# Mutating a minibinder against bacterial methionine–tRNA ligase

Our target was a bacterial methionine–tRNA ligase, possibly just one domain of it.

Target sequence: MGSTDADGALLDFERVDVRVGTVARCEAFPEGRYSTHVLWIDLGAELGRMKSLARLVHYGDPSALVGRQVLCLVGLEPRQIGSHTSQVLTLAVPDANGDAVLVVPDPNAAGGDVPAGGRLF

Starting binder: HRRREREAAALARFGRLASEELGPDATVDDLEEFVLAYGTALLPLSLVIRILRKAEALKGNPEAFKEFLEELKSAEEDYRRRQ

Predicted complex (target, then binder):
Amino acid sequence: MGSTDADGALLDFERVDVRVGTVARCEAFPEGRYSTHVLWIDLGAELGRMKSLARLVHYGDPSALVGRQVLCLVGLEPRQIGSHTSQVLTLAVPDANGDAVLVVPDPNAAGGDVPAGGRLF
Amino acid sequence: HRRREREAAALARFGRLASEELGPDATVDDLEEFVLAYGTALLPLSLVIRILRKAEALKGNPEAFKEFLEELKSAEEDYRRRQ
Repeated sequence: MGSTDADGALLDFERVDVRVGTVARCEAFPEGRYSTHVLWIDLGAELGRMKSLARLVHYGDPSALVGRQVLCLVGLEPRQIGSHTSQVLTLAVPDANGDAVLVVPDPNAAGGDVPAGGRLF
Repeated sequence: HRRREREAAALARFGRLASEELGPDATVDDLEEFVLAYGTALLPLSLVIRILRKAEALKGNPEAFKEFLEELKSAEEDYRRRQ
């Protein structure tokens, strides 16, 4: 009963801290074994700019990501990958081949961008 | 019921990919990069967090880490056995 309780599921969902970030800088990461990109992401005034290492094989031009908004899981302990500290997880869904497709606010919504740091609720 | 079945299926797919991508000498750092790189597309976020936390807890224990890594790699076979 509790595991199928819609109110209980909503409480569990709210424990996961997912925020909108704006990509401030993005570089290829050729020395990465699995990751392909380093993203510096502005997550609003509270969280500031944070770094994420990600495998983004469909996003071959890193500069095209600059200015775009993405969703990030925050609150993870930082992890060292090569010379970079990865602080947040850039969220994606798999395509048919299992390759990441970024989860983003709808870019076609009126007004364009949403506030950075806004929490998925 | 469904959440546990989805977790098991996701872990099975992740385990197959881990077997393909992580060699027998993979370190905690290798697994952490692998999970960060592949996990957002393949795993529920709760599993991503749990795997990362477990890997970090095992940094000082290479034997236990190797056992954990092999458990992850065997997840597809374990899932198929239960089908």

All the structures and binding effects here are model predictions, so experiments might tell a different story.

## A41T

Under A41T, predicted affinity for the target went up. In the binder's second helix, Ala41 had rested against the target's Pro94 and Ala100. Threonine kept both and also reached Ala92, so a slightly larger side chain probably filled this spot better. This mutant became our reference, the best design so far and the basis for the next mutant.

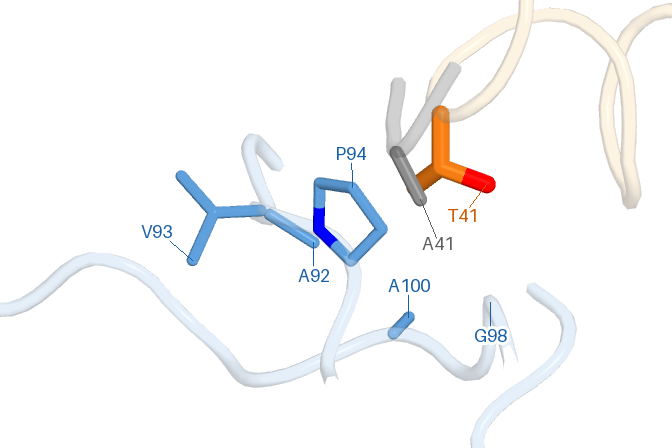
A41T beside Ala92, Pro94 and Ala100, with the old side chain in gray, the new one in orange and target residues in blue. Here and below, any dashes link polar atoms that lie close in one sampled model; the text goes by what most predictions agree on, which may be fewer bonds.

## L22E/A37Q

With L22E/A37Q, we likely had a far poorer binder than the reference. The binder's loop residue Leu22 had touched the target's Tyr34, while Ala37, in the second helix, lay against both Tyr34 and Arg55. The mutant could not be placed on the target with confidence. A charge beside the aromatic ring or crowding at position 37 might have been responsible, but we could not separate the two. We dropped both.

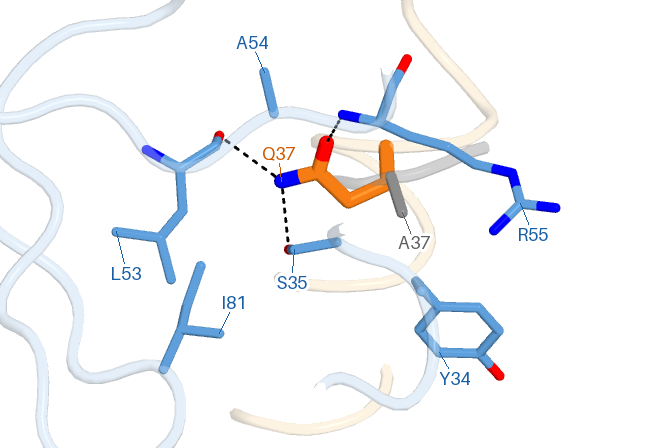
A37Q with the target's Tyr34, Ser35 and Arg55.

## E56R

Where E56R was made, the binder's modelled affinity was preserved. Glu56, in the third helix, had no consistent partner. Arginine formed a salt bridge with the target's Glu77 and a hydrogen bond to the backbone of Pro78, but it also brought positive charge near Arg79. Attraction and repulsion may have cancelled, and we kept the reference.

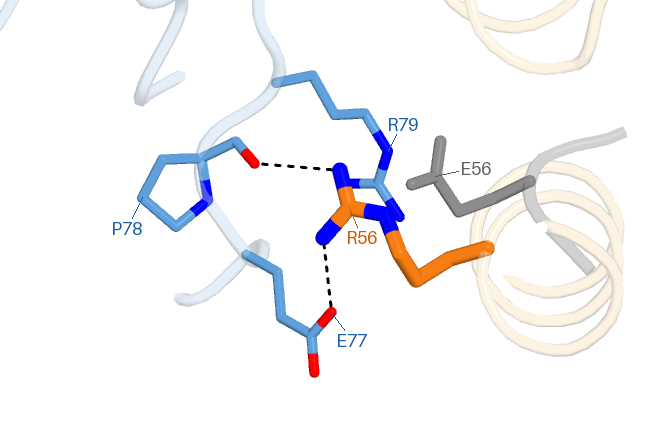
E56R with the target's Glu77, Pro78 and Arg79.

## F34L/Y38M

The variant F34L/Y38M gave a predicted loss of affinity. Both aromatic residues of the binder's second helix had leaned on the target's Tyr34, and Tyr38 also packed against and hydrogen-bonded to Arg55. Leu34 still touched Tyr34, but Met38 retained only the packing on Arg55.

Elsewhere in the binder, Leu22 came away from Tyr34 and Ala37 from Arg55. A new salt bridge from Glu56 to the target's Arg79 apparently did not compensate. The rings may have held this patch together, though neither mutation could be blamed alone. Neither was kept.

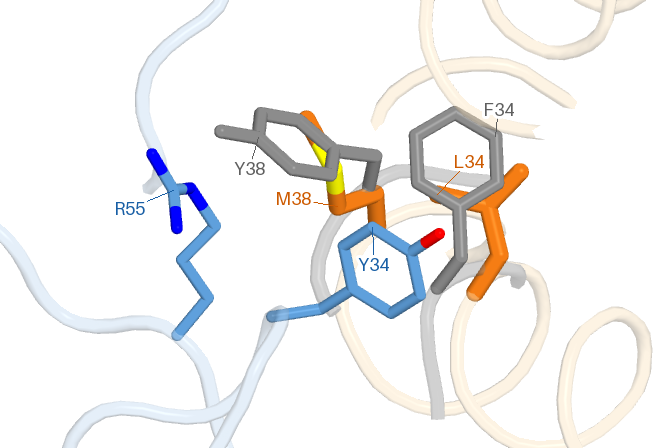
F34L/Y38M with the target's Tyr34 and Arg55.

## T40P

In comparison to the reference, the binder carrying T40P showed a gain in predicted affinity. Near the end of the second helix, proline sat against the target's Leu89, as threonine had. The surroundings shifted: the binder's Leu45 picked up Val16, while Leu36 lost Arg79, Thr41 lost Ala92 and Ile49 lost Leu76.

Those contacts alone hardly explained a gain. Perhaps the compact, nonpolar ring suited Leu89 better, or stiffened the end of the helix in a useful shape. We carried T40P forward alongside A41T.

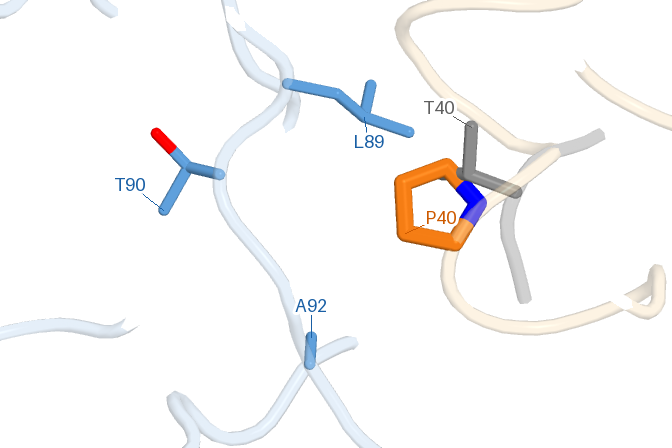
T40P with the target's Leu89, Thr90 and Ala92.

## R3K

Relative to the reference, R3K made the modelled interaction neither stronger nor weaker. At the start of the binder's first helix, neither arginine nor lysine made lasting contact with the target, and the charge was unchanged. Arg3 stayed.

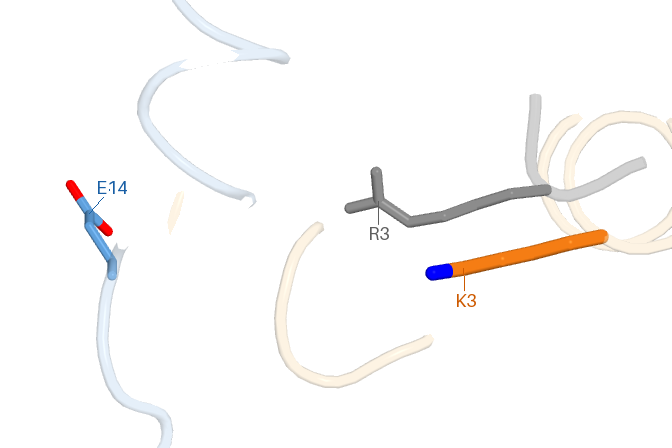
R3K with the target's Glu14.

## L22M/E33N

Under L22M/E33N, computed affinity held steady. In the binder's loop, Met22 only grazed the target's Tyr34, where leucine had packed. In the second helix, Glu33 had hydrogen-bonded to the backbone of the target's Arg33, Tyr34 and Ser35. The shorter asparagine gave up those bonds and the packing against Arg33, but still touched Tyr34 and Ile81.

You might have expected a penalty, and the contacts did not explain its absence. The reference stood.

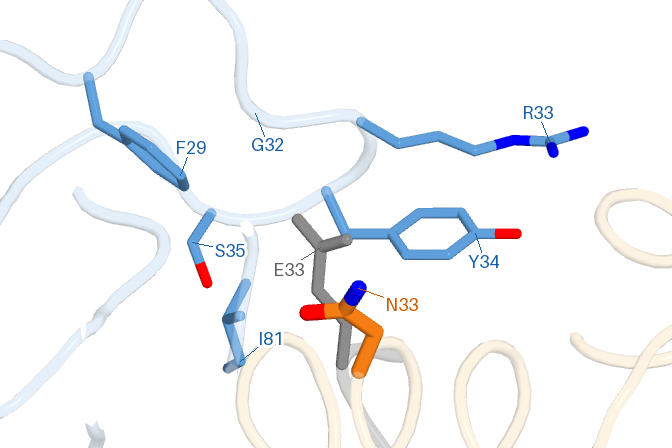
E33N with the target's Arg33, Tyr34, Ser35 and Ile81.

## R50K

R50K left us with a binder likely on par with the reference. Neither side chain at this third-helix position engaged the target consistently. The binder's Leu45 lost its contact with Val16, at no evident cost. We kept Arg50.

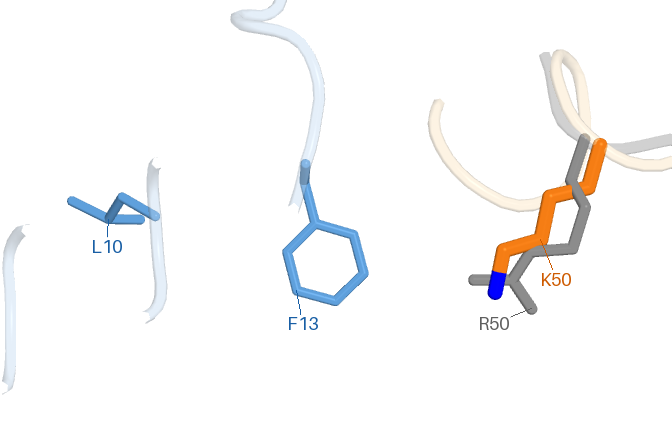
R50K with the target's Leu10 and Phe13.

## R3N

Where R3N was made, predicted affinity was maintained. This time the positive charge in the binder's first helix was removed altogether. Asparagine, like arginine, found no regular partner on the target, which suggested that the charge contributed little. We did not adopt it.

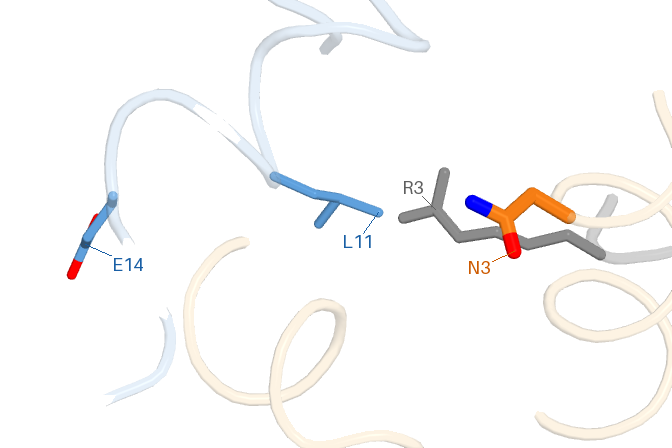
R3N with the target's Leu11 and Glu14.

## Y38F

The variant Y38F came out at predicted parity with the reference. Removing the hydroxyl from this second-helix residue cost the hydrogen bond to the target's Arg55, but the ring still lay against Tyr34 and Arg55. Elsewhere, the binder's Arg3 gained a salt bridge to Asp12.

Set beside F34L/Y38M, this suggested that aromatic packing mattered more here than the hydrogen bond. Tyr38 remained.

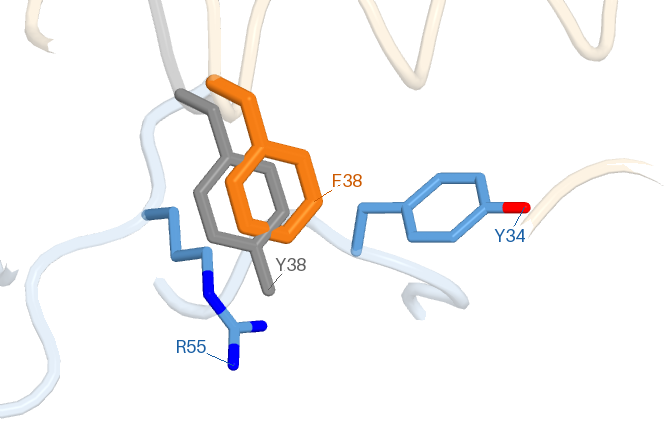
Y38F with the target's Tyr34 and Arg55.

## L52Q

In comparison to the reference, the binder carrying L52Q showed a large loss of predicted affinity. Leu52, in the third helix, had packed against the target's Arg79 and shared a hydrogen bond with it involving the backbone. Glutamine kept the packing but lost the bond. The binder's Leu45 also let go of Val16, while Thr41 regained Ala92.

An arginine has a hydrocarbon stem as well as a charged tip. Leucine probably suited that stem and held the backbone in position, which a polar side chain did less well. We kept Leu52.

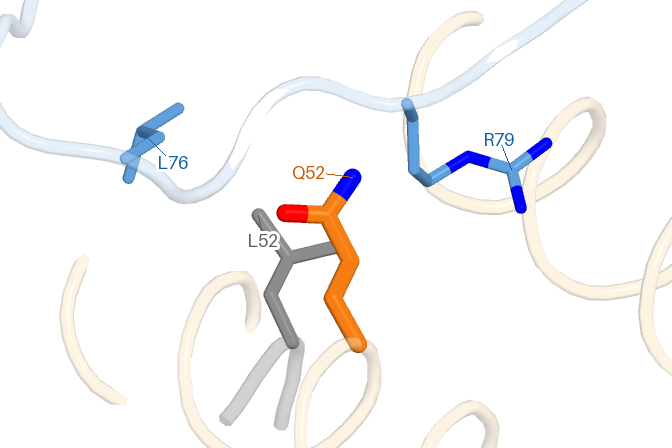
L52Q with the target's Leu76 and Arg79.

## V48I/R53E

Relative to the reference, V48I/R53E made the predicted interaction stronger. Both mutations lay in the binder's third helix. Val48 had scarcely reached the target's Leu89, whereas isoleucine, one carbon larger, packed against it. Position 53 only brushed Arg79 before and after, but its charge went from positive to negative.

Better hydrophobic filling and a more favorable charge near Arg79 were both plausible, and this mutant could not divide the credit. Both mutations joined the reference.

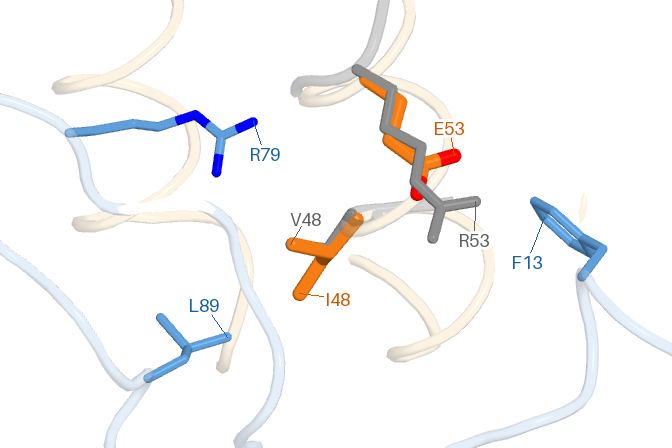
V48I/R53E with the target's Phe13, Arg79 and Leu89.

## R3N/E53L

Under R3N/E53L, predicted affinity went down. The binder's position 3 still had no stable contact. Leu53, like the glutamate it replaced, merely skimmed the target's Arg79, and the binder's Leu36 regained its packing there.

Since R3N alone had been neutral in an earlier reference, suspicion fell on E53L. A negative charge near Arg79 may have helped even without a salt bridge. We discarded the pair.

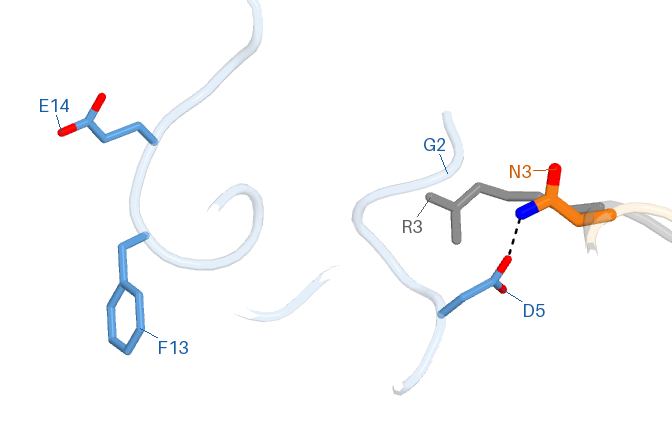
R3N with the target's Asp5, Phe13 and Glu14.

## E56R

With E56R in the updated binder, predicted binding was likely on par with the reference. Glu56 now lightly touched the target's Arg79. Arginine packed against that residue, again putting like charges together, this time without the bridge to Glu77. The binder's Leu36 gained contact with Arg79, while Glu33 lost its bond to the Ser35 backbone. These changes seemed to balance, and Glu56 stayed.

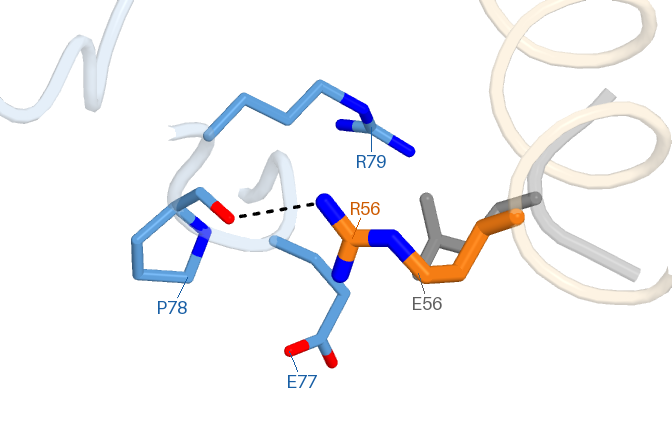
E56R with the target's Glu77, Pro78 and Arg79.

## E21Q/D29T

Where E21Q/D29T was made, computed affinity was preserved. In the binder's first helix, Gln21 reproduced the glutamate's packing on the target's Tyr34 and its backbone hydrogen bonds with Arg33 and Tyr34. Those contacts apparently needed no charge. In the second helix, Asp29 had lacked a partner, and threonine made only glancing contact with Gln80 and Ile81. We took neither forward.

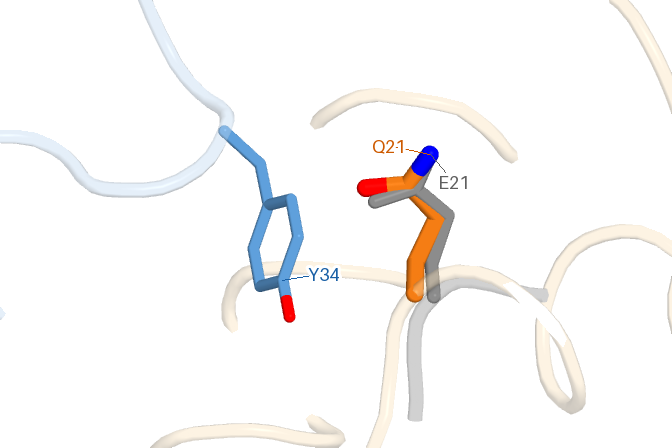
E21Q with the target's Tyr34.

## P40L

The variant P40L gave a large predicted loss of affinity. Leucine kept the proline's contact with the target's Leu89 and even added Leu91, so the extra contact was no guide to the outcome. Both threonine and proline had fitted at this end of the binder's second helix. Leucine may have been too bulky, or may have lost a backbone shape that proline favored. Pro40 stayed.

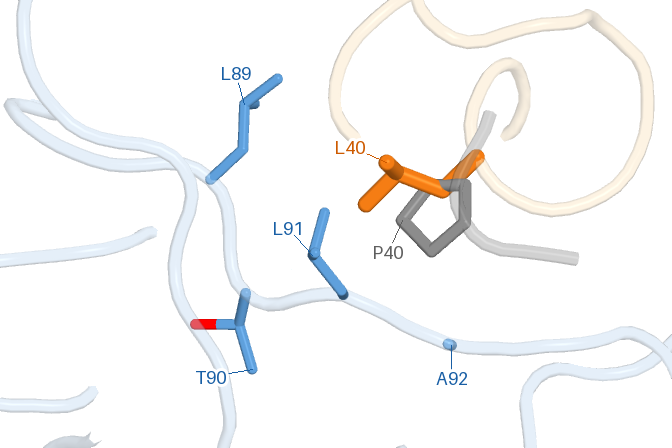
P40L with the target's Leu89, Thr90, Leu91 and Ala92.

## L22M/K66R

In comparison to the reference, the binder carrying L22M/K66R showed no real change in predicted affinity. The loop methionine again made lighter contact with the target's Tyr34 than leucine had. Position 66, in the fourth helix, did not engage the target as either lysine or arginine. Both conservative mutations seemed tolerated, but neither was retained.

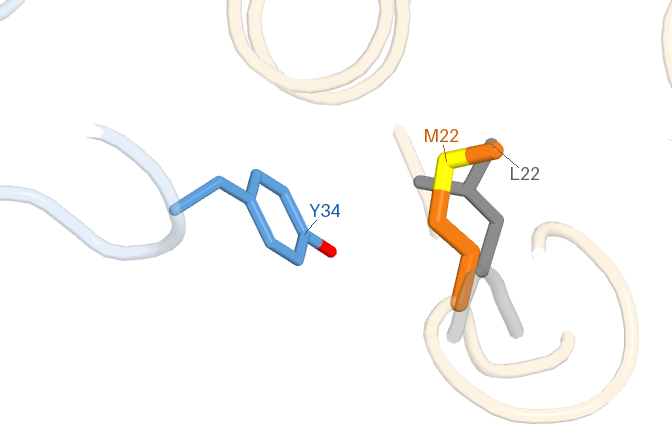
L22M with the target's Tyr34.

## D29T/E56R

Relative to the reference, D29T/E56R left the modelled interaction about as strong as before. The binder's Thr29 again just reached the target's Gln80 and Ile81, which aspartate had not. Arg56 replaced the glutamate's faint contact with a like charge near Arg79, and the binder's Leu52 gained packing on Leu76. Both mutated positions seemed peripheral, and we left the reference unchanged.

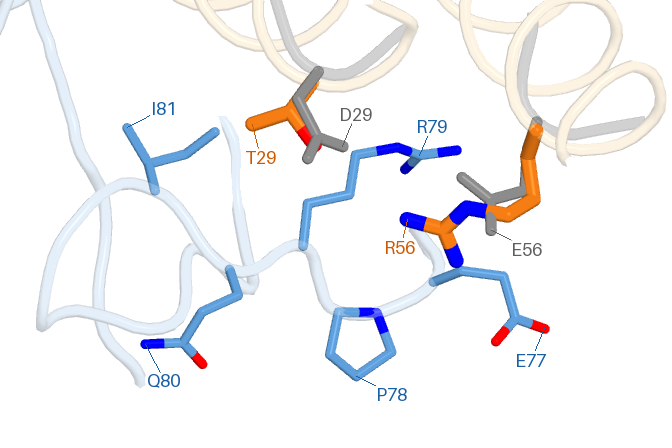
D29T/E56R with the target's Glu77, Arg79, Gln80 and Ile81.

## R50M

Under R50M, predicted affinity held steady. Methionine removed a charge from the binder's third helix but, like arginine and lysine, made no dependable contact with the target. A hydrophobic side chain presumably offered little with nothing to settle against. We kept Arg50.

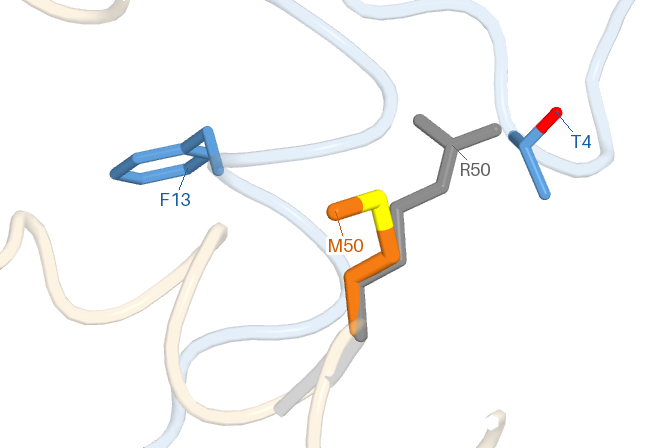
R50M with the target's Thr4 and Phe13.

## The final design

The best design overall carried T40P/A41T/V48I/R53E. It was predicted to bind far better than the starting binder, with a confidently modelled interface.

Final binder: HRRREREAAALARFGRLASEELGPDATVDDLEEFVLAYGPTLLPLSLIIRILEKAEALKGNPEAFKEFLEELKSAEEDYRRRQ

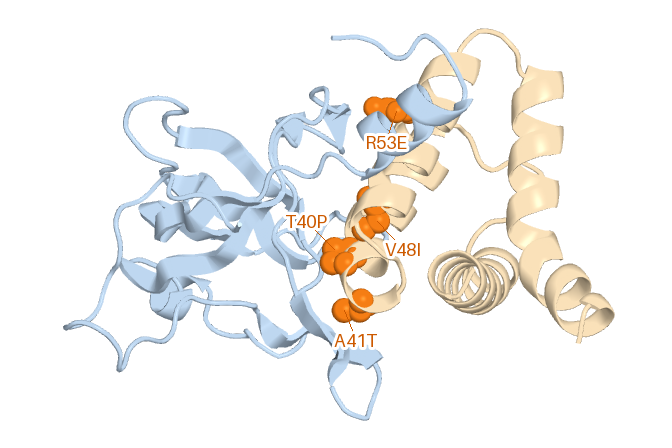
The whole final complex, with the target in pale blue, the binder in pale orange and the side chains that differ from the start as orange spheres.

## What this target wants from a binder

So what did the predictions favor? Around the target's Tyr34 and Arg55, they favored keeping the binder's aromatic residues at 34 and 38, a nonpolar residue at 22 and the small Ala37, although much of that evidence came from paired mutations. The binder's Glu21 and Glu33 added hydrogen bonds involving the backbone, but designs with amides there did about as well.

On the hydrophobic surface around the target's Leu89, they favored a close fit: compact proline at binder position 40, threonine at 41 against Pro94 and Ala100, and probably isoleucine at 48. The binder's Leu36, Leu45 and Ile49, never mutated, extended this packing to Ile81, Val16, Leu91 and Leu73.

At the target's Arg79, they favored leucine at binder position 52 and probably a negative charge at 53, alongside the untested salt bridge from Glu32. Positions 3, 29, 50, 56 and 66 made little difference with the side chains tried.

Above all, the predictions argued against bulky leucine at 40, polar glutamine at 52, and a charge at 22 combined with a larger residue at 37. Removing both rings beside the target's Tyr34 carried a smaller but clear predicted cost.